A lysine on a helix of the target, small ribosomal subunit protein bS18 from Petrotoga mobilis, lies between the two chains of the starting antibody Fv. The heavy chain (HC) lays hydrophobic side chains against it, while the light chain (LC) meets its charge with acids. All structures and binding outcomes described here are computed, not measured.

Target: MAYVKKERKRIKKCKLCRDNVEYIDYKDVRKLKEFMNDKGKILPKRINGNCAKHQRMVRTAIQRARKMMLVPYVNE

Starting design: VH: QVQLVQSGAEVKKPGASVKVSCKAFGYTFTFPPIHWVRQAPGQGLEWVGWINPDLGYTRYAQKFQGRVTMTRDTSISTAYMELSRLRSDDTAVYYCARLNVLLVSGLDSWGQGTMVTVSS VL: DIQMTQSPSSVSASVGDRVTIACQASQYVKDELNWYQQRPGKAPQLLIYAADNLESGVPSRFSGSGSGTDFTLTINSLQPEDFATYYCQQDYSGYGTFGGGTKLEIK

A model of the two together, with the target as the first chain:
């Protein structure tokens, strides 16, 4: 039997919005790895605490870094 | 201006190895990956693999795993592809190509190709 | 492994025609799909990158569209220099897989 779960306020404030991030450098491997697990998968938006806009920016930067062979590919 | 210049044509017997070179001009060689693509006579393009010239990391198509080795010499801005245990169906033109640096999408500069003929 | 299927394998057309070439990926590749032109005896040349972006110097009669698994290259008002073979390529998976090619011939 499922119950209606009231949403707890686990909304993580987007750190990238707070810092006014408008660009994510795909060459900054240390920074990008903060948004990846230890197997190189991109962490979901909820886990990263990113808004939709910044999650798209993170994904784009990581995909570019993969094409430059700066971070590994994984099956996604 | 970006240019990739490849070594000359090779004729080999089955079981031999071939090493094709690709010398880069007009850009920072160590930054963008170099891809290798081949084309058998009358056939389509077949991706062989790629190398990051800075770190030497490589990835090869499964078909070539164990027979191909990609290397580079950054002091002369040159990438290499070596294919061993050659078979007649390895007869092809072998291209090197560079990943677009600015857009990080697409192979925007190609070498002239190196014909490798494998025959008894 | 992601397979890339191009259709048709060849097409005959006249100067001035509109030609459409399809490319289908066996798995999702987002917009990471490139198109190349290869004239006889020449190395391939990049036409379209990331599904719908024209490479510098490519005439505006070329256009690309699609995302996910289904992609299209369109040539409007075909010119004599466009008779060549066209290849799609995904670069999403880290393996750079090409389609089988589409040969465009003059009718």
């Amino acid at each position: 039997m499922a119950y209606v779960k009231k949403e707890r306020k686990r909304i993580k404030k987007c750190k990238l919005c707070r810092d006014n991030v408008e660009y994510i450098d795909y060459k900054d491997v240390r920074k990008l790895k903060e948004f990846m697990n230890d197997k190189g998968k991109i962490l979901p938006k909820r886990i990263n605490g990113n808004c939709a806009k910044h999650q798209r920016m993170v994904r784009t930067a990581i995909q570019r870094a993969r094409k430059m062979m700066l971070v590994p590919y994984v099956n996604e | 201006q970006v240019q990739l210049v490849q070594s000359g044509a090779e004729v080999k017997k089955p079981g031999a190895s071939v090493k094709v070179s690709c010398k880069a001009f007009g850009y920072t060689f160590t930054f963008p990956p170099i891809h290798w693509v081949r084309q058998a006579p009358g056939q389509g393009l077949e991706w062989v693999g790629w190398i990051n010239p800075d770190l030497g990391y490589t990835r090869y198509a499964q078909k070539f795993q164990g027979r191909v080795t990609m290397t580079r010499d950054t002091s002369i801005s040159t990438a290499y592809m070596e294919l061993s245990r050659l078979r007649s169906d390895d007869t092809a033109v072998y291209y090197c190509a560079r990943l677009n640096v600015l857009l990080v999408s697409g192979l925007d500069s190609w070498g002239q190709g190196t014909m490798v003929t494998v025959s008894s | 492994d992601i397979q890339m299927t191009q259709s048709p394998s060849s097409v005959s057309a006249s100067v001035g025609d509109r030609v459409t070439i399809a490319c289908q990926a066996s798995q999702y590749v987002k917009d990471e799909l490139n198109w190349y032109q290869q004239r006889p005896g020449k190395a391939p040349q990049l036409l379209i990158y990331a599904a719908d972006n024209l490479e510098s110097g490519v005439p505006s009669r070329f256009s690309g569209s699609g995302s996910g698994t289904d992609f299209t290259l369109t040539i409007n008002s075909l010119q004599p220099e466009d008779f060549a073979t066209y290849y799609c390529q995904q670069d999403y998976s880290g393996y750079g897989t090409f389609g089988g090619g589409t040969k465009l011939e003059i009718k």

Numbering runs sequentially along each chain, not by an antibody scheme. Binder residues are marked HC or LC; unmarked residues, like that lysine, K67, belong to the target. Each mutant is built on, and compared with, the best design so far: the incumbent.

## HC V101I/S105N

In CDR-H3, HC V101 grazes Y26 and HC S105 grazes K67. Per the predictions, the pair appears to be neutral, and the incumbent stays. HC I101 still only skims Y26, while HC N105 hydrogen-bonds to K67. An added bond need not mean a better design.

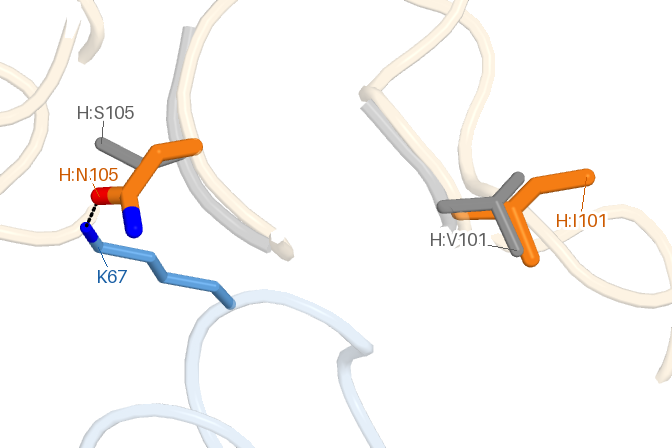
HC S105N/V101I with target K67, showing old side chains in gray, new ones in orange and the target in blue. The close-ups each come from a single predicted structure, whose polar contacts are dashed; the description keeps to bonds found in a majority of the models.

## LC K30D

LC K30, in CDR-L1, hydrogen-bonds to Q63. Swapped into the incumbent, aspartate boosts predicted binding and is carried forward. It keeps the Q63 bond and forms a salt bridge with target R59, while HC R59 gains one with E76. Removing a positive charge near a target arginine probably relieves repulsion.

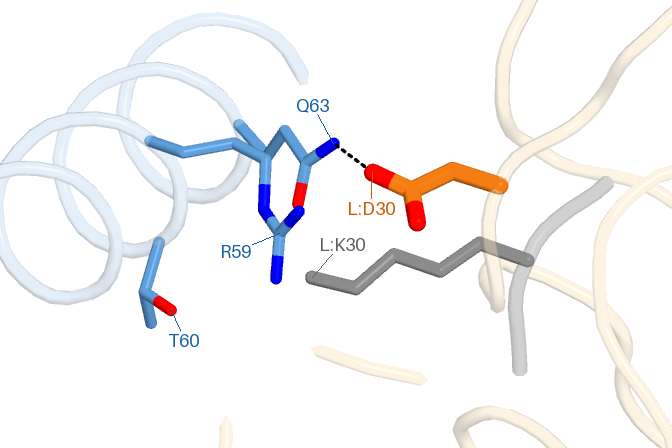
LC K30D with target R59, T60 and Q63.

## LC S93M

LC S93, in CDR-L3, lightly touches Y73. If this mutation goes ahead, the incumbent is expected to be by far the better binder, so serine stays. The mutant has no reliable modelled placement, which leaves crowding by the longer methionine as only a guess.

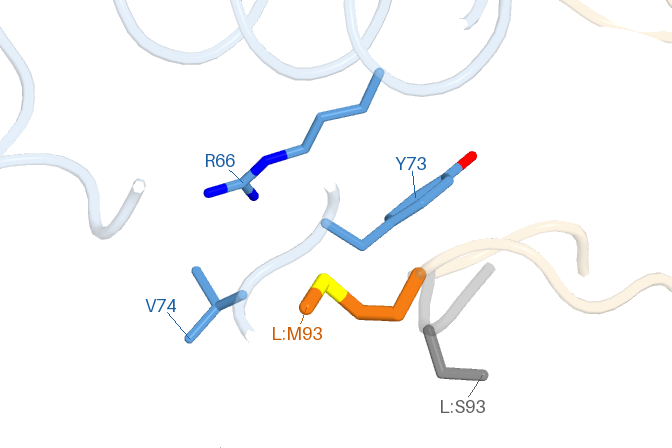
LC S93M with target R66, Y73 and V74.

## HC P33L/V104D and LC E32D

HC P33 rests on M68, and HC V104 sits against Y26, R64 and M68. LC E32 hydrogen-bonds to Q63 and pairs with K67. Introduce these mutations and you get a steep decline in predicted binding; none is kept. No dependable complex emerges. Burying a charge in place of valine and shortening the acid that reaches K67 are both plausible costs, but neither is isolated.

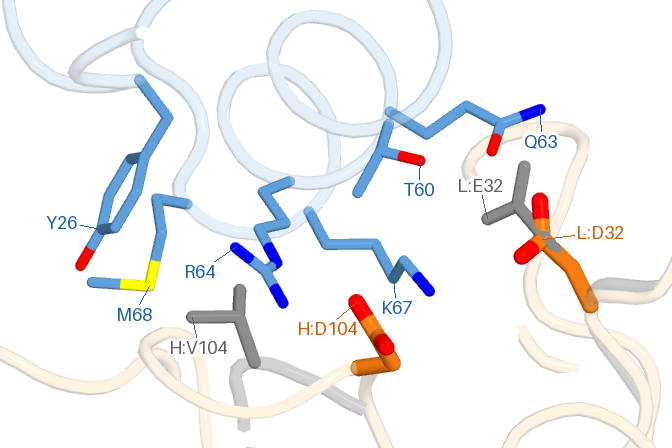
HC V104D and LC E32D, laid onto the earlier design's pose, with target Y26, T60, Q63, R64, K67 and M68.

## HC F31Y and LC D91G

HC F31 lies against K27 and M68, and LC D91 forms a salt bridge with K67. In the model, the pair appears to compromise binding and is dropped. Tyrosine only brushes M68, and glycine cannot pair with K67. The lost bridge is a likely cause, though looser CDR-H1 packing may contribute.

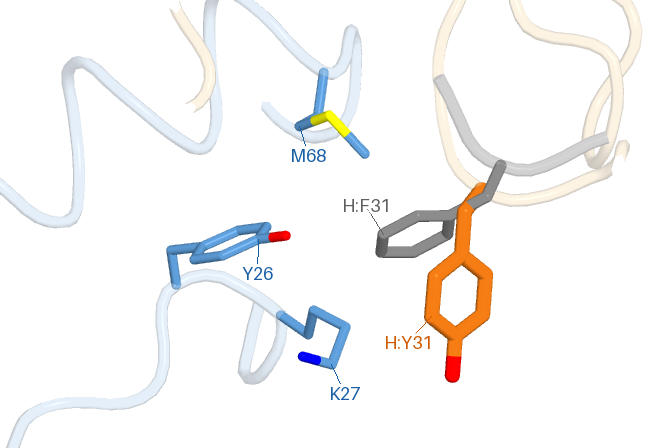
HC F31Y with target Y26, K27 and M68.

## HC L103P

HC L103, in CDR-H3, just reaches R64. Placed in the incumbent, proline improves computed binding and is adopted. It makes no lasting target contact itself, but HC V101 now packs against M68 and HC V104 against K67. Proline restricts the backbone, so it may help by positioning its neighbors.

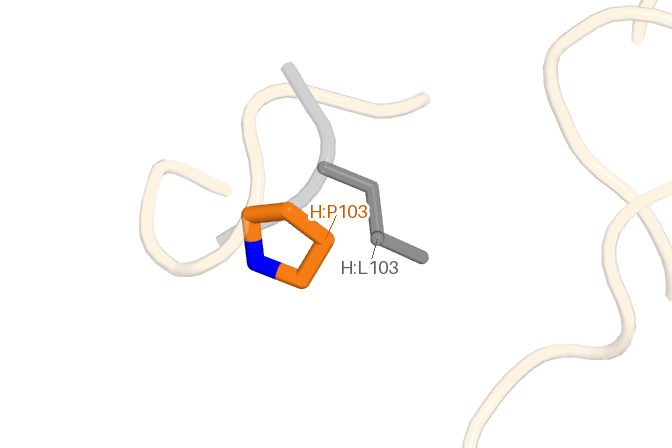
HC L103P, with no target residue close enough to draw.

## HC L107F

HC L107, further along CDR-H3, has no consistent contact with the target. With phenylalanine there, the incumbent is predicted to be matched as a binder, and leucine stays. The ring also stays off the target, and a new hydrogen bond from the HC V104 backbone to K67 brings no evident benefit.

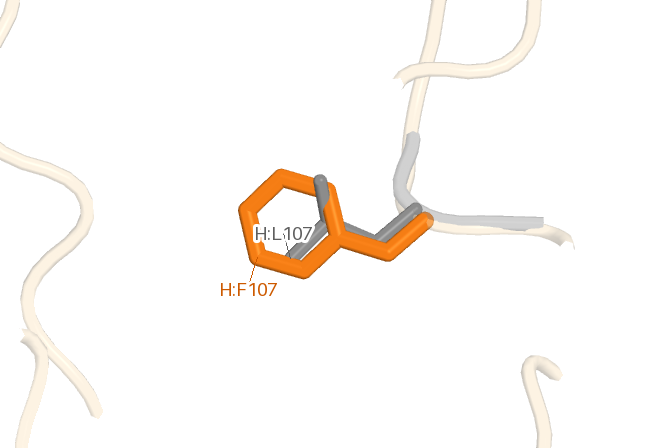
HC L107F, with no target residue near enough to show.

## HC I51W

HC I51, in CDR-H2, skims M69. Introduce tryptophan and modelled binding declines, so the incumbent stands. The larger residue still only skims M69. Around it, HC P33 meets M69, HC L55 meets M69 and L70, and HC R59 leaves Y73. The bulk may shift the interface unfavorably.

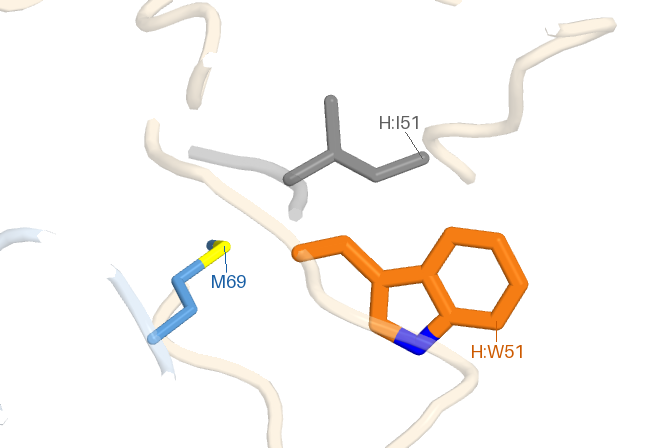
HC I51W with target M69, the old binder laid onto the new pose.

## LC S93T

This mutation adds a methyl group to LC S93, at the edge of Y73. By prediction it appears neutral, and it is not retained. Threonine touches Y73 just as lightly, though HC R59 loses its packing there. A small hydroxyl side chain seems to be tolerated.

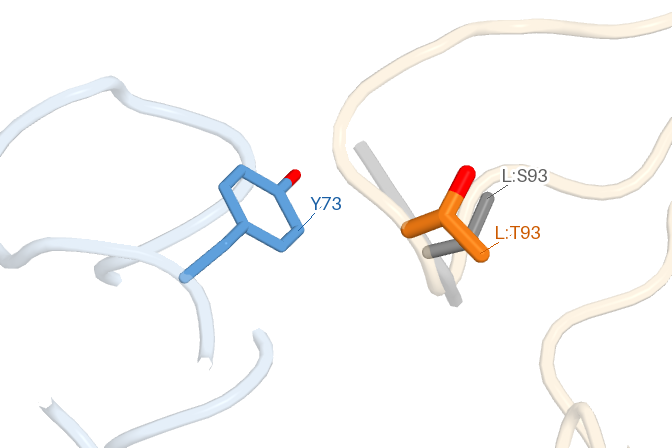
LC S93T with target Y73.

## LC D31N/S93W

LC D31 has only glancing contact with Q63, as LC S93 does with Y73. Swapped into the incumbent, the pair impairs predicted binding and is set aside. Asparagine remains marginal, tryptophan lies against E76, and LC E32 loses its packing with Q63. Bulk at LC 93 may be unwelcome, as methionine suggested, but the lost acid could also matter.

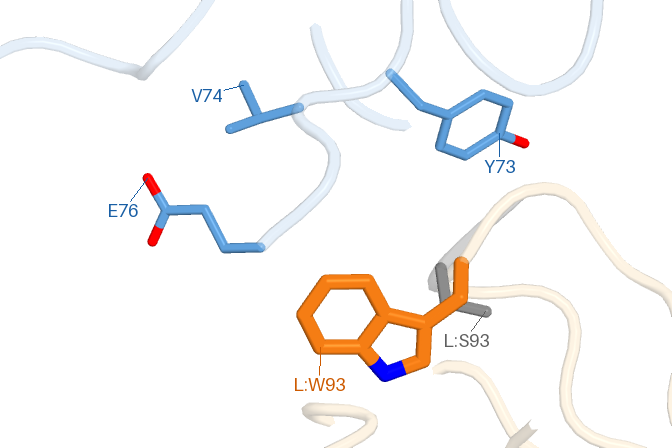
LC S93W with target Y73, V74 and E76.

## HC F31D/P32D and LC D30E

HC F31 packs against M68, which HC P32 grazes, and LC D30 now shows just its hydrogen bond to Q63. If these mutations go ahead, the incumbent is predicted to be outperformed, so all are carried forward.

LC E30 forms a salt bridge with target R59, while the new aspartates touch the target only lightly. HC W50 gains M68, HC Y57 gains M69, and the HC V101 backbone bonds to R64, although some packing is lost elsewhere. Extra negative charge plausibly suits this basic surface, but no single mutation can take the credit.

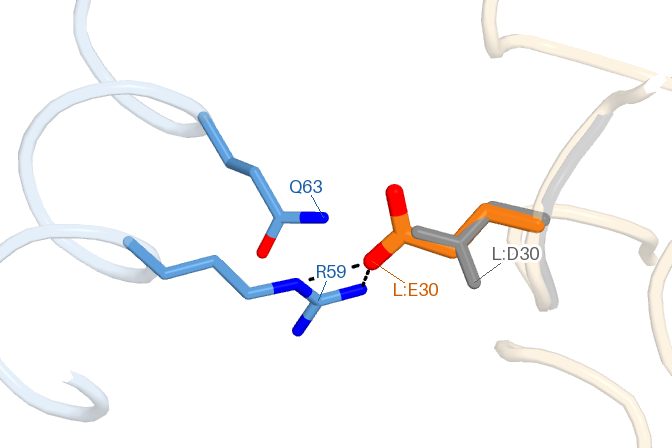
LC D30E with target R59 and Q63, the old binder laid onto the new pose.

## LC E30Q

LC E30 pairs with target R59, and glutamine offers a similar shape without the charge. Introduce it and you get no real shift in predicted binding; glutamate stays. Both LC 30 and LC D31 lose their salt bridges to that arginine. This suggests that the earlier gain at LC 30 owed more to removing lysine than to making a bridge.

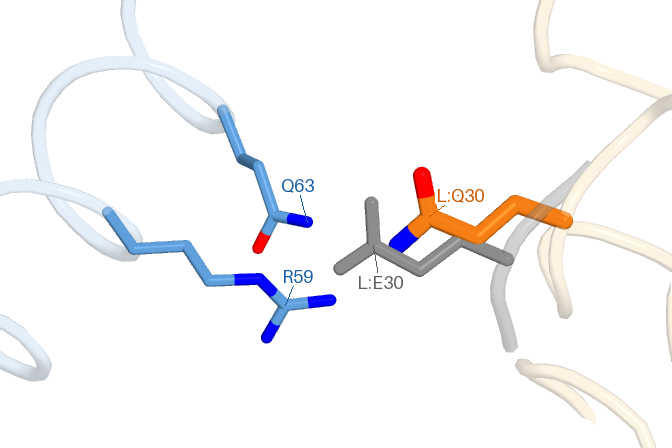
LC E30Q with target R59 and Q63.

## HC L102G

HC L102 lies against Y26 and R64. Per the model, removing its side chain appears to compromise binding, so leucine remains. Glycine makes a backbone hydrogen bond to R64, but HC V104 comes away from R64 and K67, and LC D91 loses its backbone bond to K67. Lost packing and a floppier loop are likely reasons.

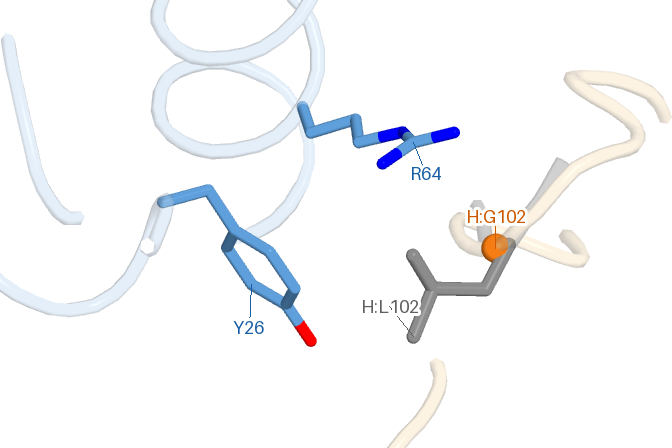
HC L102G with target Y26 and R64.

## HC P103L and LC G94S

HC P103, which reverts here to leucine, brushes R64, and LC G94 brushes Y73. Put into the incumbent, the pair boosts computed binding, and both mutations are kept. Leucine has no steady contact, whereas LC S94 packs against Y73 and hydrogen-bonds to E76 through backbone and side chain. HC V101 also gains packing with Y26 and R64. Serine's contacts are an attractive explanation, but it is not tested alone.

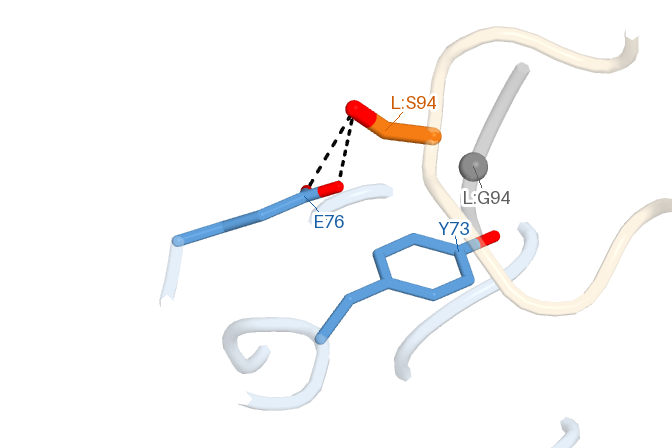
LC G94S with target Y73 and E76.

## HC L102F and LC Y92P/S93N

HC L102 holds R64 through packing and a backbone bond. LC Y92 skims Y73 and V74, and LC S93 skims Y73 and E76. If these mutations go ahead, the incumbent is expected to be much the better binder, so it stays.

Phenylalanine preserves the R64 contacts, proline has no stable contact, and asparagine lies against K67 and Y73. HC W50 loses Y73, and the CDR-L1 bridges to target R59 disappear. A reshaped CDR-L3 may be shifting the wider interface.

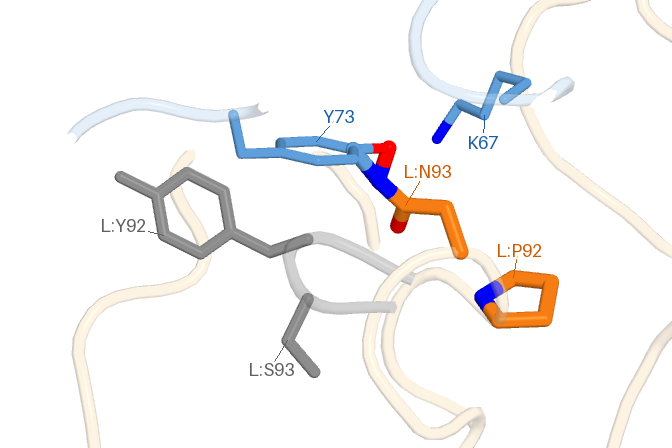
LC S93N/Y92P with target K67 and Y73, the old binder laid onto the new pose.

## HC P33E/R59F/V101Q

HC P33 rests on M68, HC R59 pairs with E76, and HC V101 nestles against Y26, R64 and M68. Introduce this trio and predicted binding falls sharply, so it is discarded. There is no trustworthy pose to inspect. Placing polar groups around M68 while removing a salt bridge could account for the result.

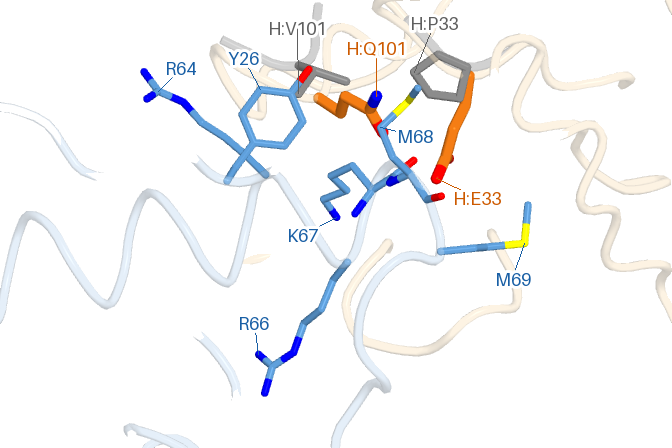
HC V101Q/P33E, laid onto the earlier design's pose, with target Y26, R64, R66, K67, M68 and M69.

## HC D31F/P33Q

HC D31 lightly touches Y26, K27 and M68, and HC P33 sits against M68. According to the predictions, the pair appears to weaken binding, and it is not kept. Phenylalanine merely grazes M68, while glutamine turns to K67 and bonds to its backbone. HC W50 loses K67 and Y73, and HC R59 loses E76. The new bond probably cannot repay that disruption.

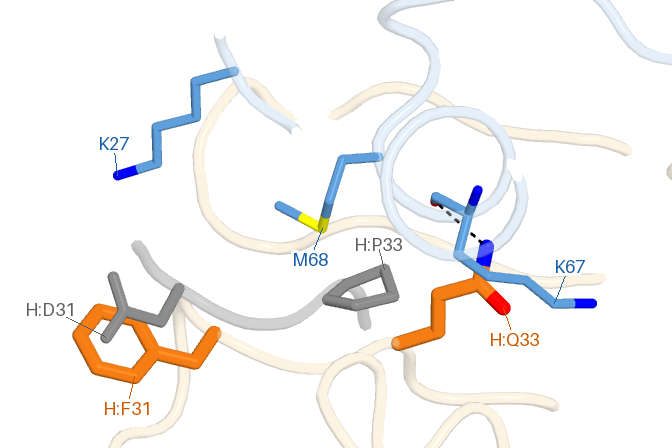
HC P33Q/D31F with target K27, K67 and M68.

## HC P33W/L55I

HC P33 contacts M68, and HC L55 just reaches L70. Swapped into the incumbent, these mutations severely impair modelled binding and are left behind. No convincing pose results. Tryptophan may be too large for proline's place, although the isoleucine's share is unknown.

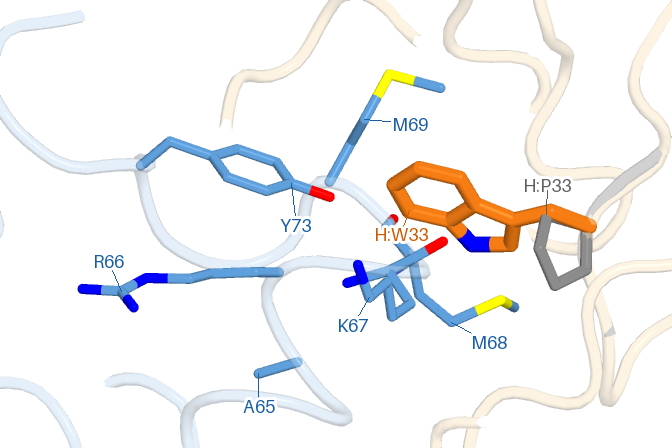
HC P33W, laid onto the earlier design's pose, with target A65, R66, K67, M68, M69 and Y73.

## The final design and what the target favors

The best design in the series carries HC F31D/P32D and LC K30E/G94S, with HC 103 back at leucine. It is predicted to bind far better than the start.

Final design: VH: QVQLVQSGAEVKKPGASVKVSCKAFGYTFTDDPIHWVRQAPGQGLEWVGWINPDLGYTRYAQKFQGRVTMTRDTSISTAYMELSRLRSDDTAVYYCARLNVLLVSGLDSWGQGTMVTVSS VL: DIQMTQSPSSVSASVGDRVTIACQASQYVEDELNWYQQRPGKAPQLLIYAADNLESGVPSRFSGSGSGTDFTLTINSLQPEDFATYYCQQDYSSYGTFGGGTKLEIK

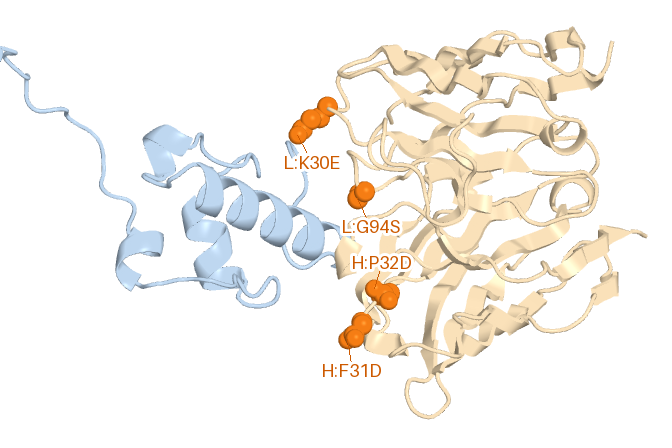
The whole final complex, with the target pale blue, the binder pale orange and side chains that differ from the start as orange spheres.

The predictions favor a binder that surrounds K67, with hydrophobic HC W50, HC L99 and HC V104 against the lysine and acidic LC E32 and LC D91 at its charge. Beside it, compact, nonpolar HC P33 and HC V101 cover M68, HC N52 bonds to that methionine's backbone, and aromatic HC W50 and HC Y57 meet M69. HC L102 supplies packing against R64.

Toward the edges, they favor an acid or neutral amide at LC 30, near target R59, and serine or threonine at LC 93. Acids at HC 31 and HC 32, and a serine at LC 94 facing Y73 and E76, are supported as parts of combinations.

They argue against lysine at LC 30, tryptophan at HC 51, glycine at HC 102 and large side chains at LC 93. Every mutant that replaces HC P33 or an acid paired with K67 also fares worse, always alongside other mutations, so the cautious choice is to preserve them.